# Substitutions in a nanobody against a bacterial ASCH domain-containing protein

The starting design was a 121-residue nanobody (VHH), modelled with all three binding loops against a bacterial ASCH domain-containing protein.

Target sequence: MNIIFKEEALSELYETGKTKDKKYKQICKNKRLVDGYIRAVGIIYDVECTDELKNFSFLHYEKLRHQQKEPLSSVRLVNGLVERLLFKETQDGIEVELIEIDSTHYGNKK

Starting nanobody: QVQLVESGGGVVQPGRSLRLSCAASGFILGNYYMGWYRQAPGKQRELVASIKSFTGGTNYADSVKGRFTISRDNSKNTMYLQMNSLKPEDTAVYYCAKNSSPDASHPRPYWGQGTQVTVSS

The two are predicted to dock like this:
């Protein structure tokens, strides 16, 4: 499936397991989170559309359609941890834009 | 350091077989979308075969379906391309690539140096 990275830090983290962006400093120190992120992005590349993410129960795929400002979707990076990868679905769920890793589990907008 | 080293190319007659290898270092090959591309003189580099990361699903260009097989051995961190029933039109430099998804948004595939395959009749 086609993936757009909103920021370079997300593509660096996928490609190398590292990024110098301070936004993800704590993520980079946690190997489970880094490995979980690479796995999640790899599965998104593997599937033909976002509906197929439902087949991976450990991802806890959610569409956040009740948000009034931005329709976002999310997957969990590591079972038992709060961090989620947030993304927009485009072209009827055959393309995604990766927005950020959220550590607040849908807390209020910062 | 990400490194990809292709090997196994050569000059062969039509109808023969070759097996290409791509040895990877600096990353775990099985965690990523991987693939083989080829570039013939005067043509654009084209996808030949790919193998998905987590699901392991494979994809082939129509011109090689049934003749070529992509595989990997995670214990050796190595990807393979078995090329059977070779034709003159298969003549190209063959490249292995990390993040070889056909999607245009793929951030930056890492390429090997390439191995020449020549099928002469």
């Amino acid at each position: 499936m086609n993936i757009i990275f909103k920021e370079e830090a997300l593509s660096e983290l996928y490609e190398t397991g590292k990024t110098k962006d301070k936004k993800y400093k704590q993520i980079c120190k946690n190997k489970r989170l880094v490995d979980g992120y690479i796995r999640a992005v790899g599965i998104i590349y593997d599937v033909e559309c976002t509906d197929e993410l439902k087949n991976f129960s450990f991802l806890h795929y959610e569409k956040l359609r009740h948000q009034q400002k931005e329709p976002l979707s999310s997957v969990r990076l590591v079972n038992g941890l709060v961090e989620r990868l947030l993304f927009k679905e485009t072209q009827d769920g055959i393309e995604v834009e990766l927005i950020e890793i959220d550590s607040t589990h849908y807390g209020n907008k910062k | 350091q990400v490194q990809l080293v292709e090997s196994g190319g050569g000059v062969v007659q039509p109808g023969r077989s070759l097996r290409l290898s791509c040895a990877a270092s600096g990353f775990i090959l099985g965690n990523y979308y991987m693939g083989w591309y080829r570039q013939a003189p005067g043509k654009q580099r084209e996808l030949v075969a790919s193998i998905k990361s987590f699901t392991g699903g494979t994809n082939y260009a129509d011109s090689v379906k049934g003749r070529f097989t992509i595989s990997r051995d995670n214990s050796k961190n190595t990807m393979y391309l078995q090329m059977n029933s070779l034709k003159p039109e298969d003549t190209a430099v063959y490249y292995c690539a990390k993040n070889s998804s056909p999607d245009a948004s793929h951030p930056r595939p890492y390429w090997g140096q390439g191995t020449q395959v020549t099928v002469s009749s």

Residues are numbered sequentially along each chain, not by an antibody scheme. The nanobody's CDR2 gathered around target Asp46, with Lys52, Ser53, Phe54 and Thr55 all hydrogen bonding to it. Lys52 also formed a salt bridge with target Glu48, while Phe54 lay against target Arg39, Ile43, Phe56 and Phe58. In CDR1, Tyr32 rested on target Tyr14 and Ile38. CDR3 reached target Glu15, Tyr45 and the N-terminal strand.

All structures and binding effects described here were computed, and would need to be confirmed by experiment. Each trial was built on, and compared with, the best design so far, called the incumbent.

## Trial 1: N31S/Y32R/A104G

N31S/Y32R/A104G was predicted to be tolerated, with binding about unchanged, and the starting design remained the incumbent. Arg32 kept the tyrosine's hydrogen bond to the backbone of target Tyr14 and still lay against that residue, though no longer against Ile38. Position 31 stayed peripheral, and position 104 had no lasting contact in either form.

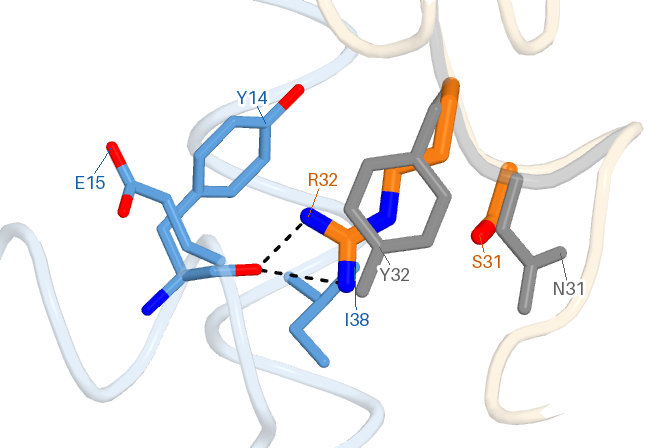
Y32R and N31S near target Tyr14, Glu15 and Ile38, with old side chains gray, new ones orange and target residues blue. Here and below, any dashes link polar atoms that lie close in one sampled model; the discussion ignores those that don't recur across predictions.

## Trial 2: Y33R/R108Y/Y110R

Predicted binding was stronger with Y33R/R108Y/Y110R, which became the incumbent. The contacts offered little explanation: Arg33 only grazed target Tyr45 and Asp46, position 108 lost its backbone hydrogen bond to target Glu15, and Arg110 made no persistent contact. A positive charge near the acidic Asp46 may have helped.

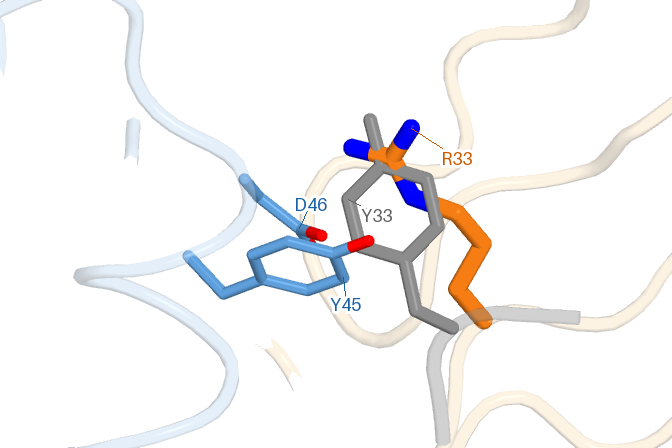
Y33R beside target Tyr45 and Asp46.

## Trial 3: R33Y/K52V/D103T

R33Y/K52V/D103T was predicted to be severely damaging and was set aside. The variant could not be placed reliably on the target, so only the old contacts could guide interpretation. Lys52 had bonded to the backbone of target Asp46 and paired with Glu48. A short, uncharged valine side chain can do neither, which plausibly contributed.

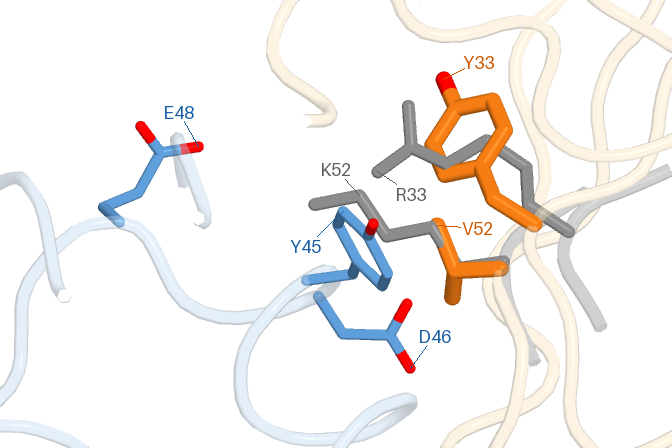
K52V and R33Y with target Tyr45, Asp46 and Glu48.

## Trial 4: F54L/N99R/S100M

With F54L/N99R/S100M, predicted binding was much weaker, and the incumbent stood. No dependable model of the complex emerged. Phe54 had covered Arg39, Gly42 and Ile43 on a target helix, a surface that leucine might cover less fully. The longer side chains at binder positions 99 and 100 may also have crowded target Tyr14.

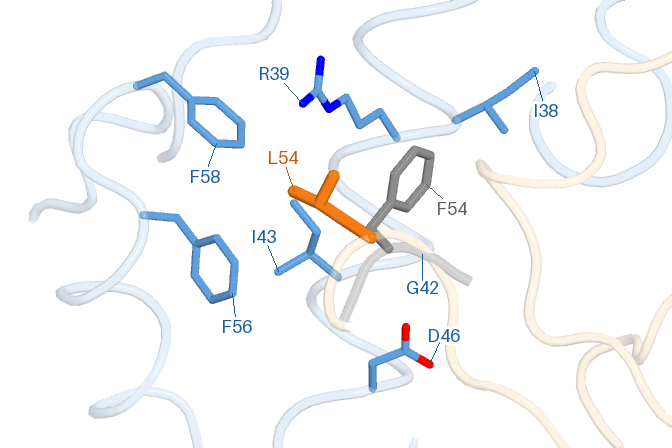
F54L among target Arg39, Gly42, Ile43, Phe56 and Phe58.

## Trial 5: F54G/N99R/S100V

The combination F54G/N99R/S100V was computed to be highly unfavorable and was not kept. Its placement was likewise uncertain. Glycine removed the ring that had lain on the target helix and may have loosened CDR2. Because this variant shared N99R with the previous one, however, neither loss could be assigned to position 54 alone.

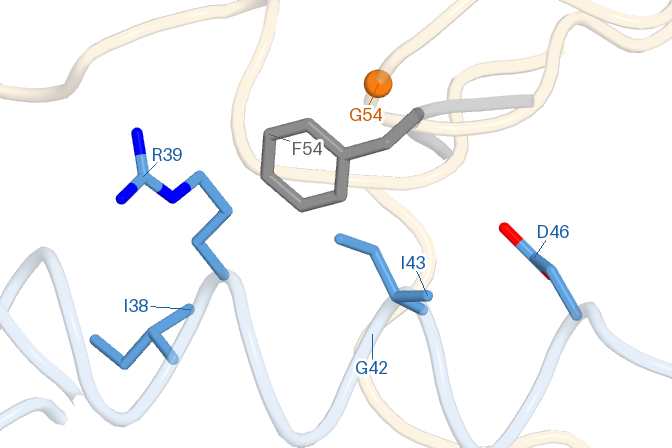
F54G opposite target Arg39, Gly42, Ile43 and Asp46.

## Trial 6: T55G/N99I/P102L

T55G/N99I/P102L gave far weaker predicted binding, leaving the incumbent in place. There was no trustworthy bound arrangement to inspect. In the incumbent, Thr55 hydrogen bonded to target Asp46, and Pro102 nestled against target Ile3, Phe5 and Tyr45. The substitutions may therefore have disturbed two separate patches at once.

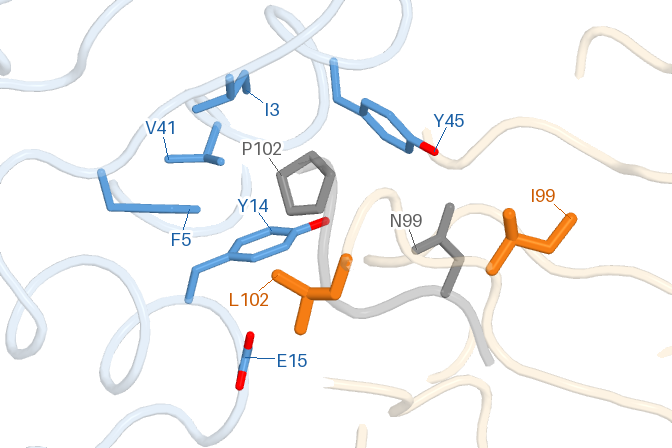
P102L and N99I, with the variant laid onto the earlier design's pose, near target Ile3, Phe5, Tyr14 and Tyr45.

## Trial 7: Y32I/S53T/T55R

Y32I/S53T/T55R was predicted to be very damaging and was discarded. With its orientation unresolved, the causes could only be inferred. Isoleucine has no side-chain donor to replace the bond from Tyr32 to the backbone of target Tyr14. Ser53 and Thr55 had both bonded to target Asp46, where extra bulk may have outweighed any attraction from arginine's charge.

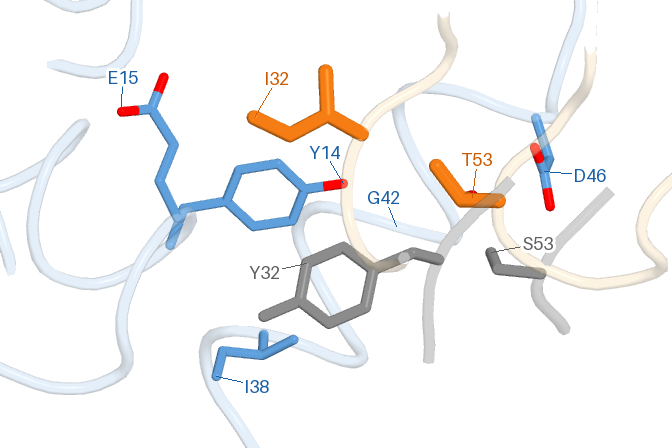
S53T and Y32I with target Tyr14, Ile38, Gly42 and Asp46.

## Trial 8: N31M/S100D/Y108R

N31M/S100D/Y108R was computed to be favorable, and all three substitutions were carried forward. Whereas Asn31 had touched target Ile38, the longer, flexible methionine also reached Asp35, a helical turn away. Asp100 lay against target Glu15 despite their like charges, and the restored Arg108 held no stable contact. Elsewhere, binder Arg33 gained a salt bridge with target Asp46. Wider coverage of the helix and this new ion pair were both plausible contributors.

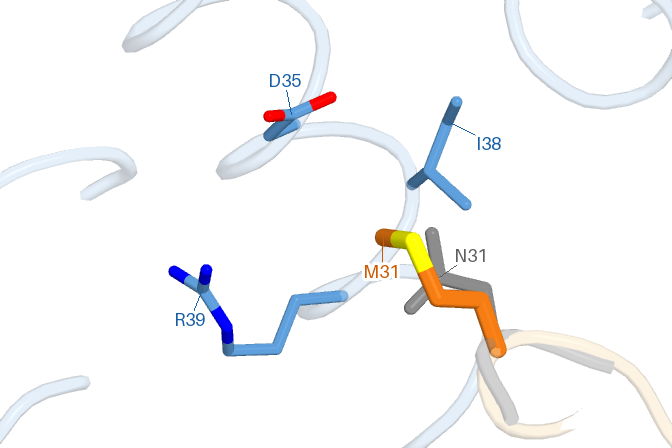
N31M alongside target Asp35, Ile38 and Arg39.

## Trial 9: Y32F/P102L/D103P

Predicted binding was weaker for Y32F/P102L/D103P, so the incumbent was retained. Phe32 still rested on target Tyr14 and Ile38 but, lacking a hydroxyl, lost the hydrogen bond. Pro102 had fitted against target Ile3, Phe5, Tyr14 and Tyr45, of which leucine kept only Tyr45. Position 103 released target Phe5, and binder Arg33 no longer lay against Tyr45. The shape of CDR3 seemed to matter more than simple hydrophobicity.

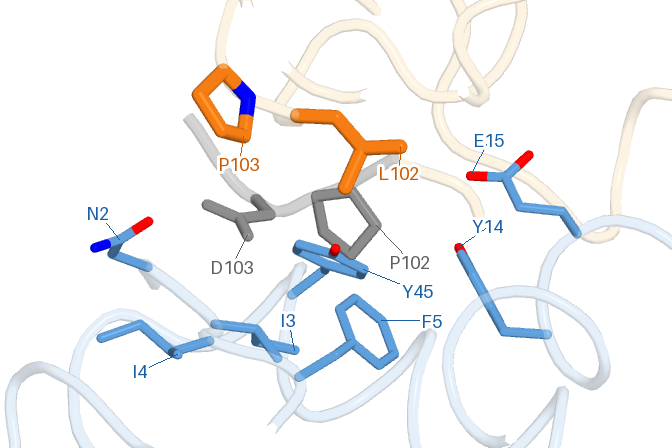
P102L and D103P near target Ile3, Phe5, Tyr14 and Tyr45.

## Trial 10: M31R/T55N/S101Q

M31R/T55N/S101Q was computed to be strongly unfavorable and was dropped. Binder Arg31 formed a salt bridge with target Asp35 but also approached target Lys31, so repulsion may have offset the attraction. Asn55 lost the threonine's hold on target Asp46, while Gln101 made only glancing contact. The nanobody shifted, bringing its Phe54 onto target Phe56 and Phe58 but off Gly42, and separating its Pro102 from target Ile3 and Phe5.

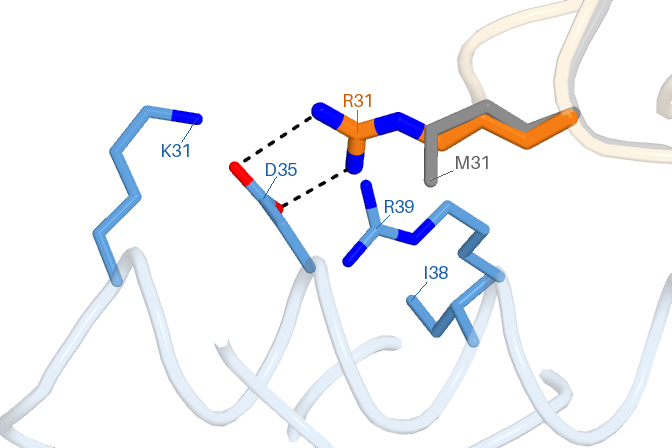
M31R with target Lys31, Asp35, Ile38 and Arg39.

## Trial 11: F54W/T55V/D100S

F54W/T55V/D100S was predicted to be advantageous and became the incumbent. Trp54 presented a larger ring to target Arg39, Gly42 and Ile43 and preserved the backbone hydrogen bond to Asp46. Valine, shaped like threonine but nonpolar, gave up a hydrogen bond to target Asp46 while staying against it and adding contact with Phe56. Ser100 still touched target Glu15, now without a negative charge. Better packing and reduced repulsion could each have helped.

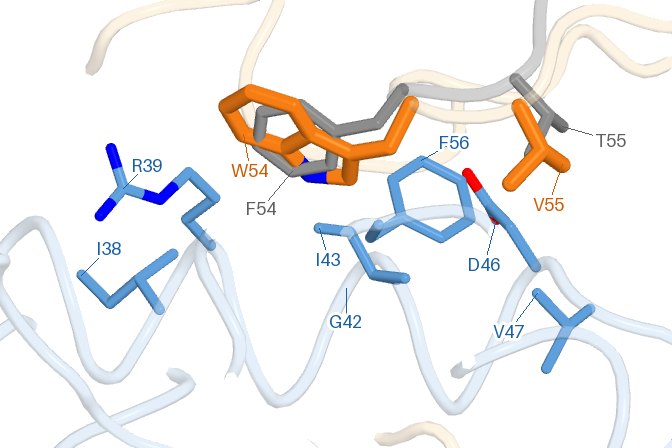
F54W and T55V against target Arg39, Gly42, Ile43, Asp46 and Phe56.

## Trial 12: W54F/P102L/H106L

W54F/P102L/H106L made predicted binding much weaker and was not adopted. Phe54 kept the same partners as tryptophan, and position 106 had no steady partner before or after. The conspicuous change lay at position 102, where leucine lost both the proline's packing and its main-chain hydrogen bond with target Ile3. Binder Arg33, Ser100 and Ala104 lost contacts too, suggesting that the proline helped to seat the surrounding interface.

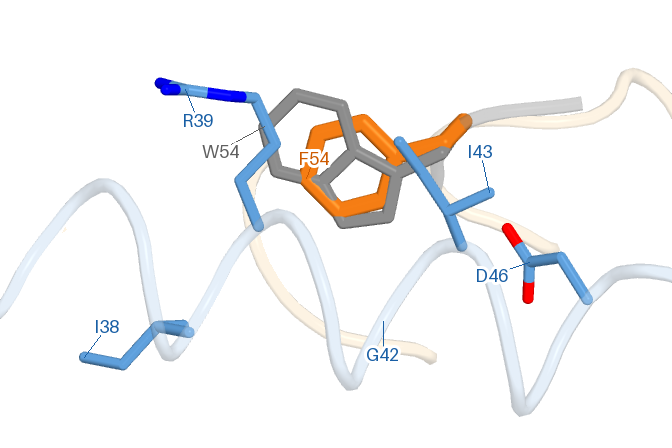
W54F beside target Arg39, Gly42, Ile43 and Asp46.

## Trial 13: R33N/W54S/S100R

R33N/W54S/S100R was predicted to be severely damaging, and the incumbent stayed. The variant had no reliable placement. Arg33 had lain on target Tyr45, bonded to its backbone and paired with Asp46, a set of roles that short, neutral asparagine was unlikely to fill. Serine at position 54 also removed the broad surface that had faced the target helix.

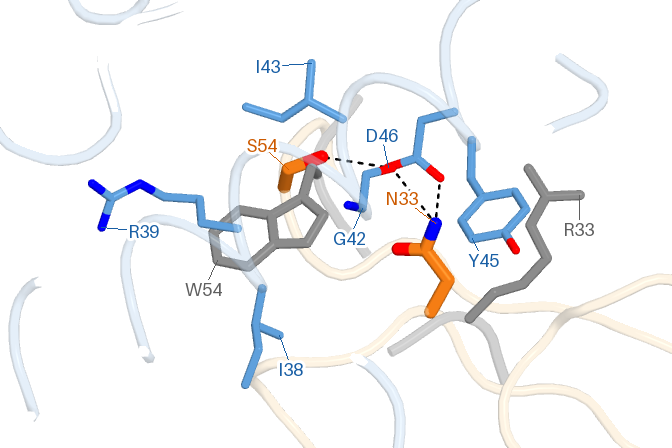
W54S and R33N near target Gly42, Ile43, Tyr45 and Asp46.

## Trial 14: R33Y/V55T/S100R

For R33Y/V55T/S100R, predicted binding was far weaker, and the variant was rejected. Some contacts were gained: Thr55 hydrogen bonded to target Asp46, and Arg100 formed a salt bridge with target Glu15 while pressing on Tyr14 and Tyr45. Yet Tyr33 merely brushed target Asp46, and binder Pro102 came away from target Ile3, Phe5 and Tyr14. Arg100 may have competed with the proline for space, and the new polar contacts apparently did not repay the losses.

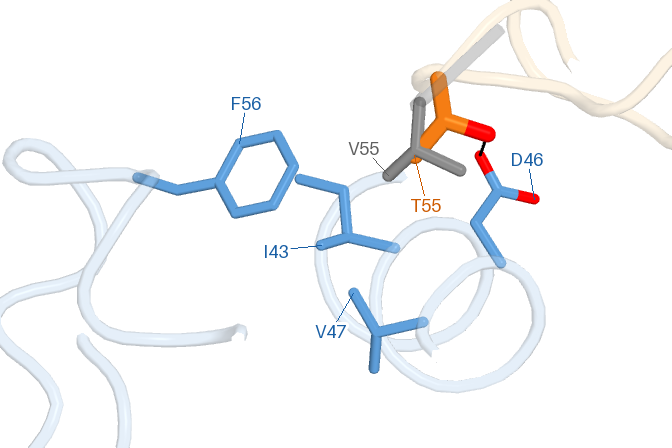
V55T with target Ile43, Asp46, Val47 and Phe56.

## Trial 15: M31K/W54Y/V55H

M31K/W54Y/V55H was computed to be very unfavorable and went no further. Its bound geometry was uncertain. A lysine at binder position 31 might have been repelled by the target's own Lys31, while tyrosine and histidine brought polar groups toward target Ile43 and Phe56. Keeping an aromatic ring at position 54 was not enough in this combination.

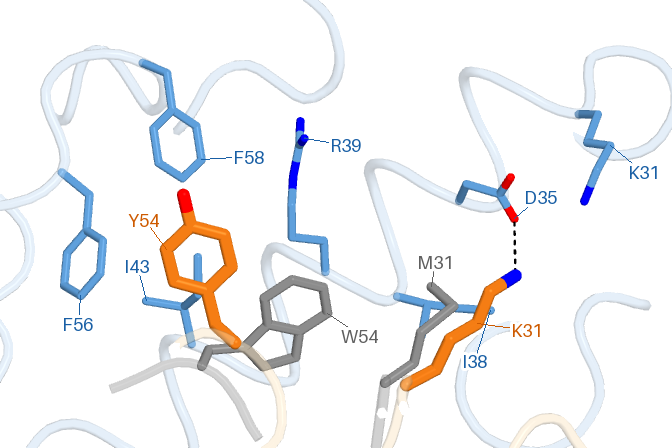
W54Y and M31K near target Lys31, Asp35, Ile43 and Phe56.

## Trial 16: M31E/W54S/S101M

Much weaker predicted binding followed M31E/W54S/S101M, and the incumbent was unchanged. No credible complex was obtained. Loss of the Trp54 ring was again a likely factor, and Glu31 would have put a negative charge near target Asp35. Binder Ser101 had made only faint contact, which gave little clue to the effect of replacing it.

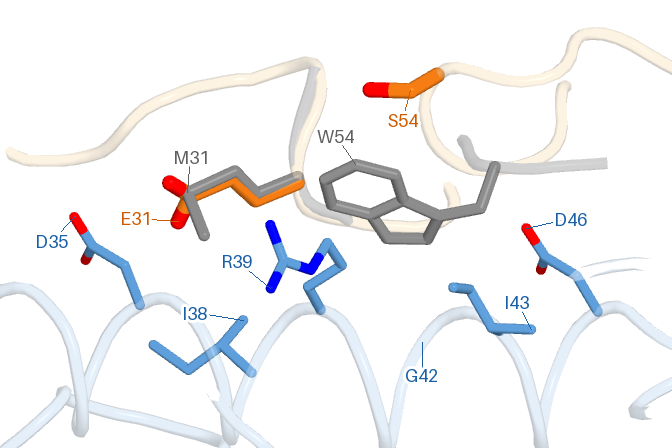
W54S and M31E, with the variant laid onto the earlier design's pose, beside target Asp35, Ile38, Arg39 and Ile43.

## Trial 17: S100Y/P102I/D103T

S100Y/P102I/D103T was predicted to be damaging and was not retained. None of the new residues held a lasting contact, so position 102 lost its packing and its hydrogen bond with target Ile3. Salt bridges from binder Arg33 to target Asp46 and from binder Arg108 to target Glu15 also vanished, as did the bond from Ala104 to target Asn2. Isoleucine lacks proline's backbone restraint, which may have let the loop drift.

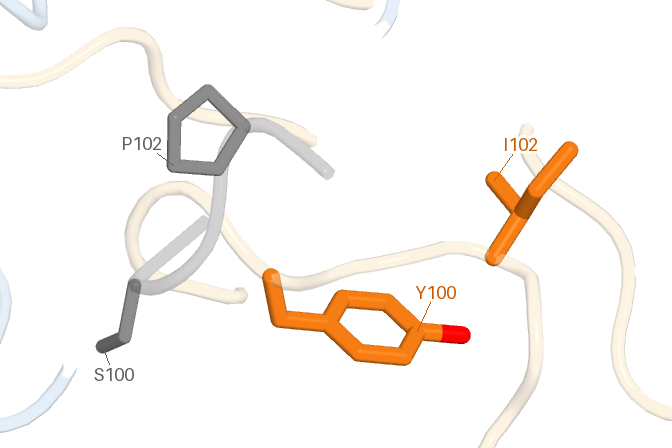
P102I and S100Y, with the old binder laid onto the new pose and no target residue close enough to be drawn.

## Trial 18: W54L/V55R/P102L

W54L/V55R/P102L was computed to be highly unfavorable, and the incumbent held. The nanobody moved on the target. Leu54 touched target Ile43 and Phe56 but lost Arg39, Gly42 and the hydrogen bond to Asp46, while neither Arg55 nor Leu102 found a stable partner. Simultaneous loosening of CDR2 and CDR3 probably accounted for the large loss.

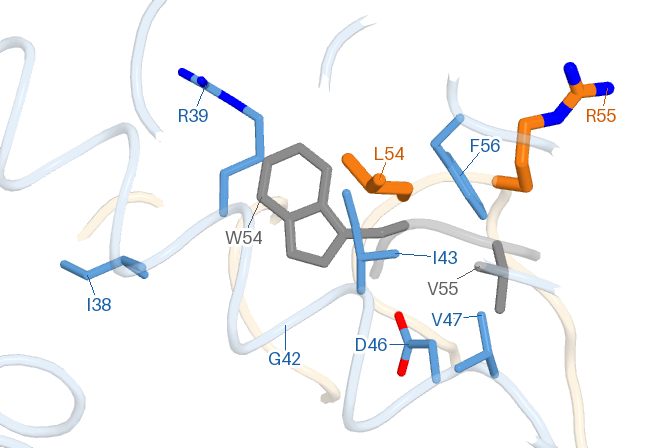
W54L and V55R among target Arg39, Gly42, Ile43, Asp46 and Phe56.

## The final design: N31M/Y33R/F54W/T55V/Y110R

The best design overall came from trial 11, and its predicted binding was far stronger than that of the start, with a confidently modelled interface. It carried N31M/Y33R/F54W/T55V/Y110R, positions 100 and 108 having returned to their original residues.

Final nanobody: QVQLVESGGGVVQPGRSLRLSCAASGFILGMYRMGWYRQAPGKQRELVASIKSWVGGTNYADSVKGRFTISRDNSKNTMYLQMNSLKPEDTAVYYCAKNSSPDASHPRPRWGQGTQVTVSS

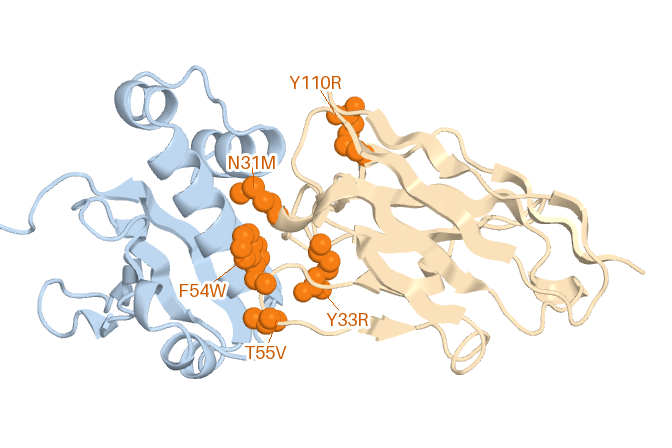
The whole final complex, with the target pale blue, the binder pale orange and side chains that differ from the start as orange spheres.

## What the predictions favored

Since substitutions always came in groups, preferences at single positions remained inferences. Around target Asp46 and Glu48, the predictions favored long, positive side chains at binder positions 33 and 52, supported by the small hydroxyl-bearing Ser53. Along the target helix, they favored methionine at 31 and a large, mostly nonpolar ring at 54, where target Gly42 left room for tryptophan or phenylalanine. Position 55 suited a compact branched residue, with valine reaching target Phe56. Position 32 suited a side chain that could both lie against target Tyr14 and bond to its backbone.

In CDR3, the predictions favored Pro102, fitted among target Ile3, Phe5, Tyr14 and Tyr45, with Lys98, a small residue at 100 and Arg108 around target Glu15. Every variant that replaced the proline had weaker predicted binding. The other changes to avoid, on these predictions, were removing the positive charge at 33 or 52, shrinking position 54, introducing charge at 31, and adding bulk at 55 or 100, even where a new salt bridge was on offer.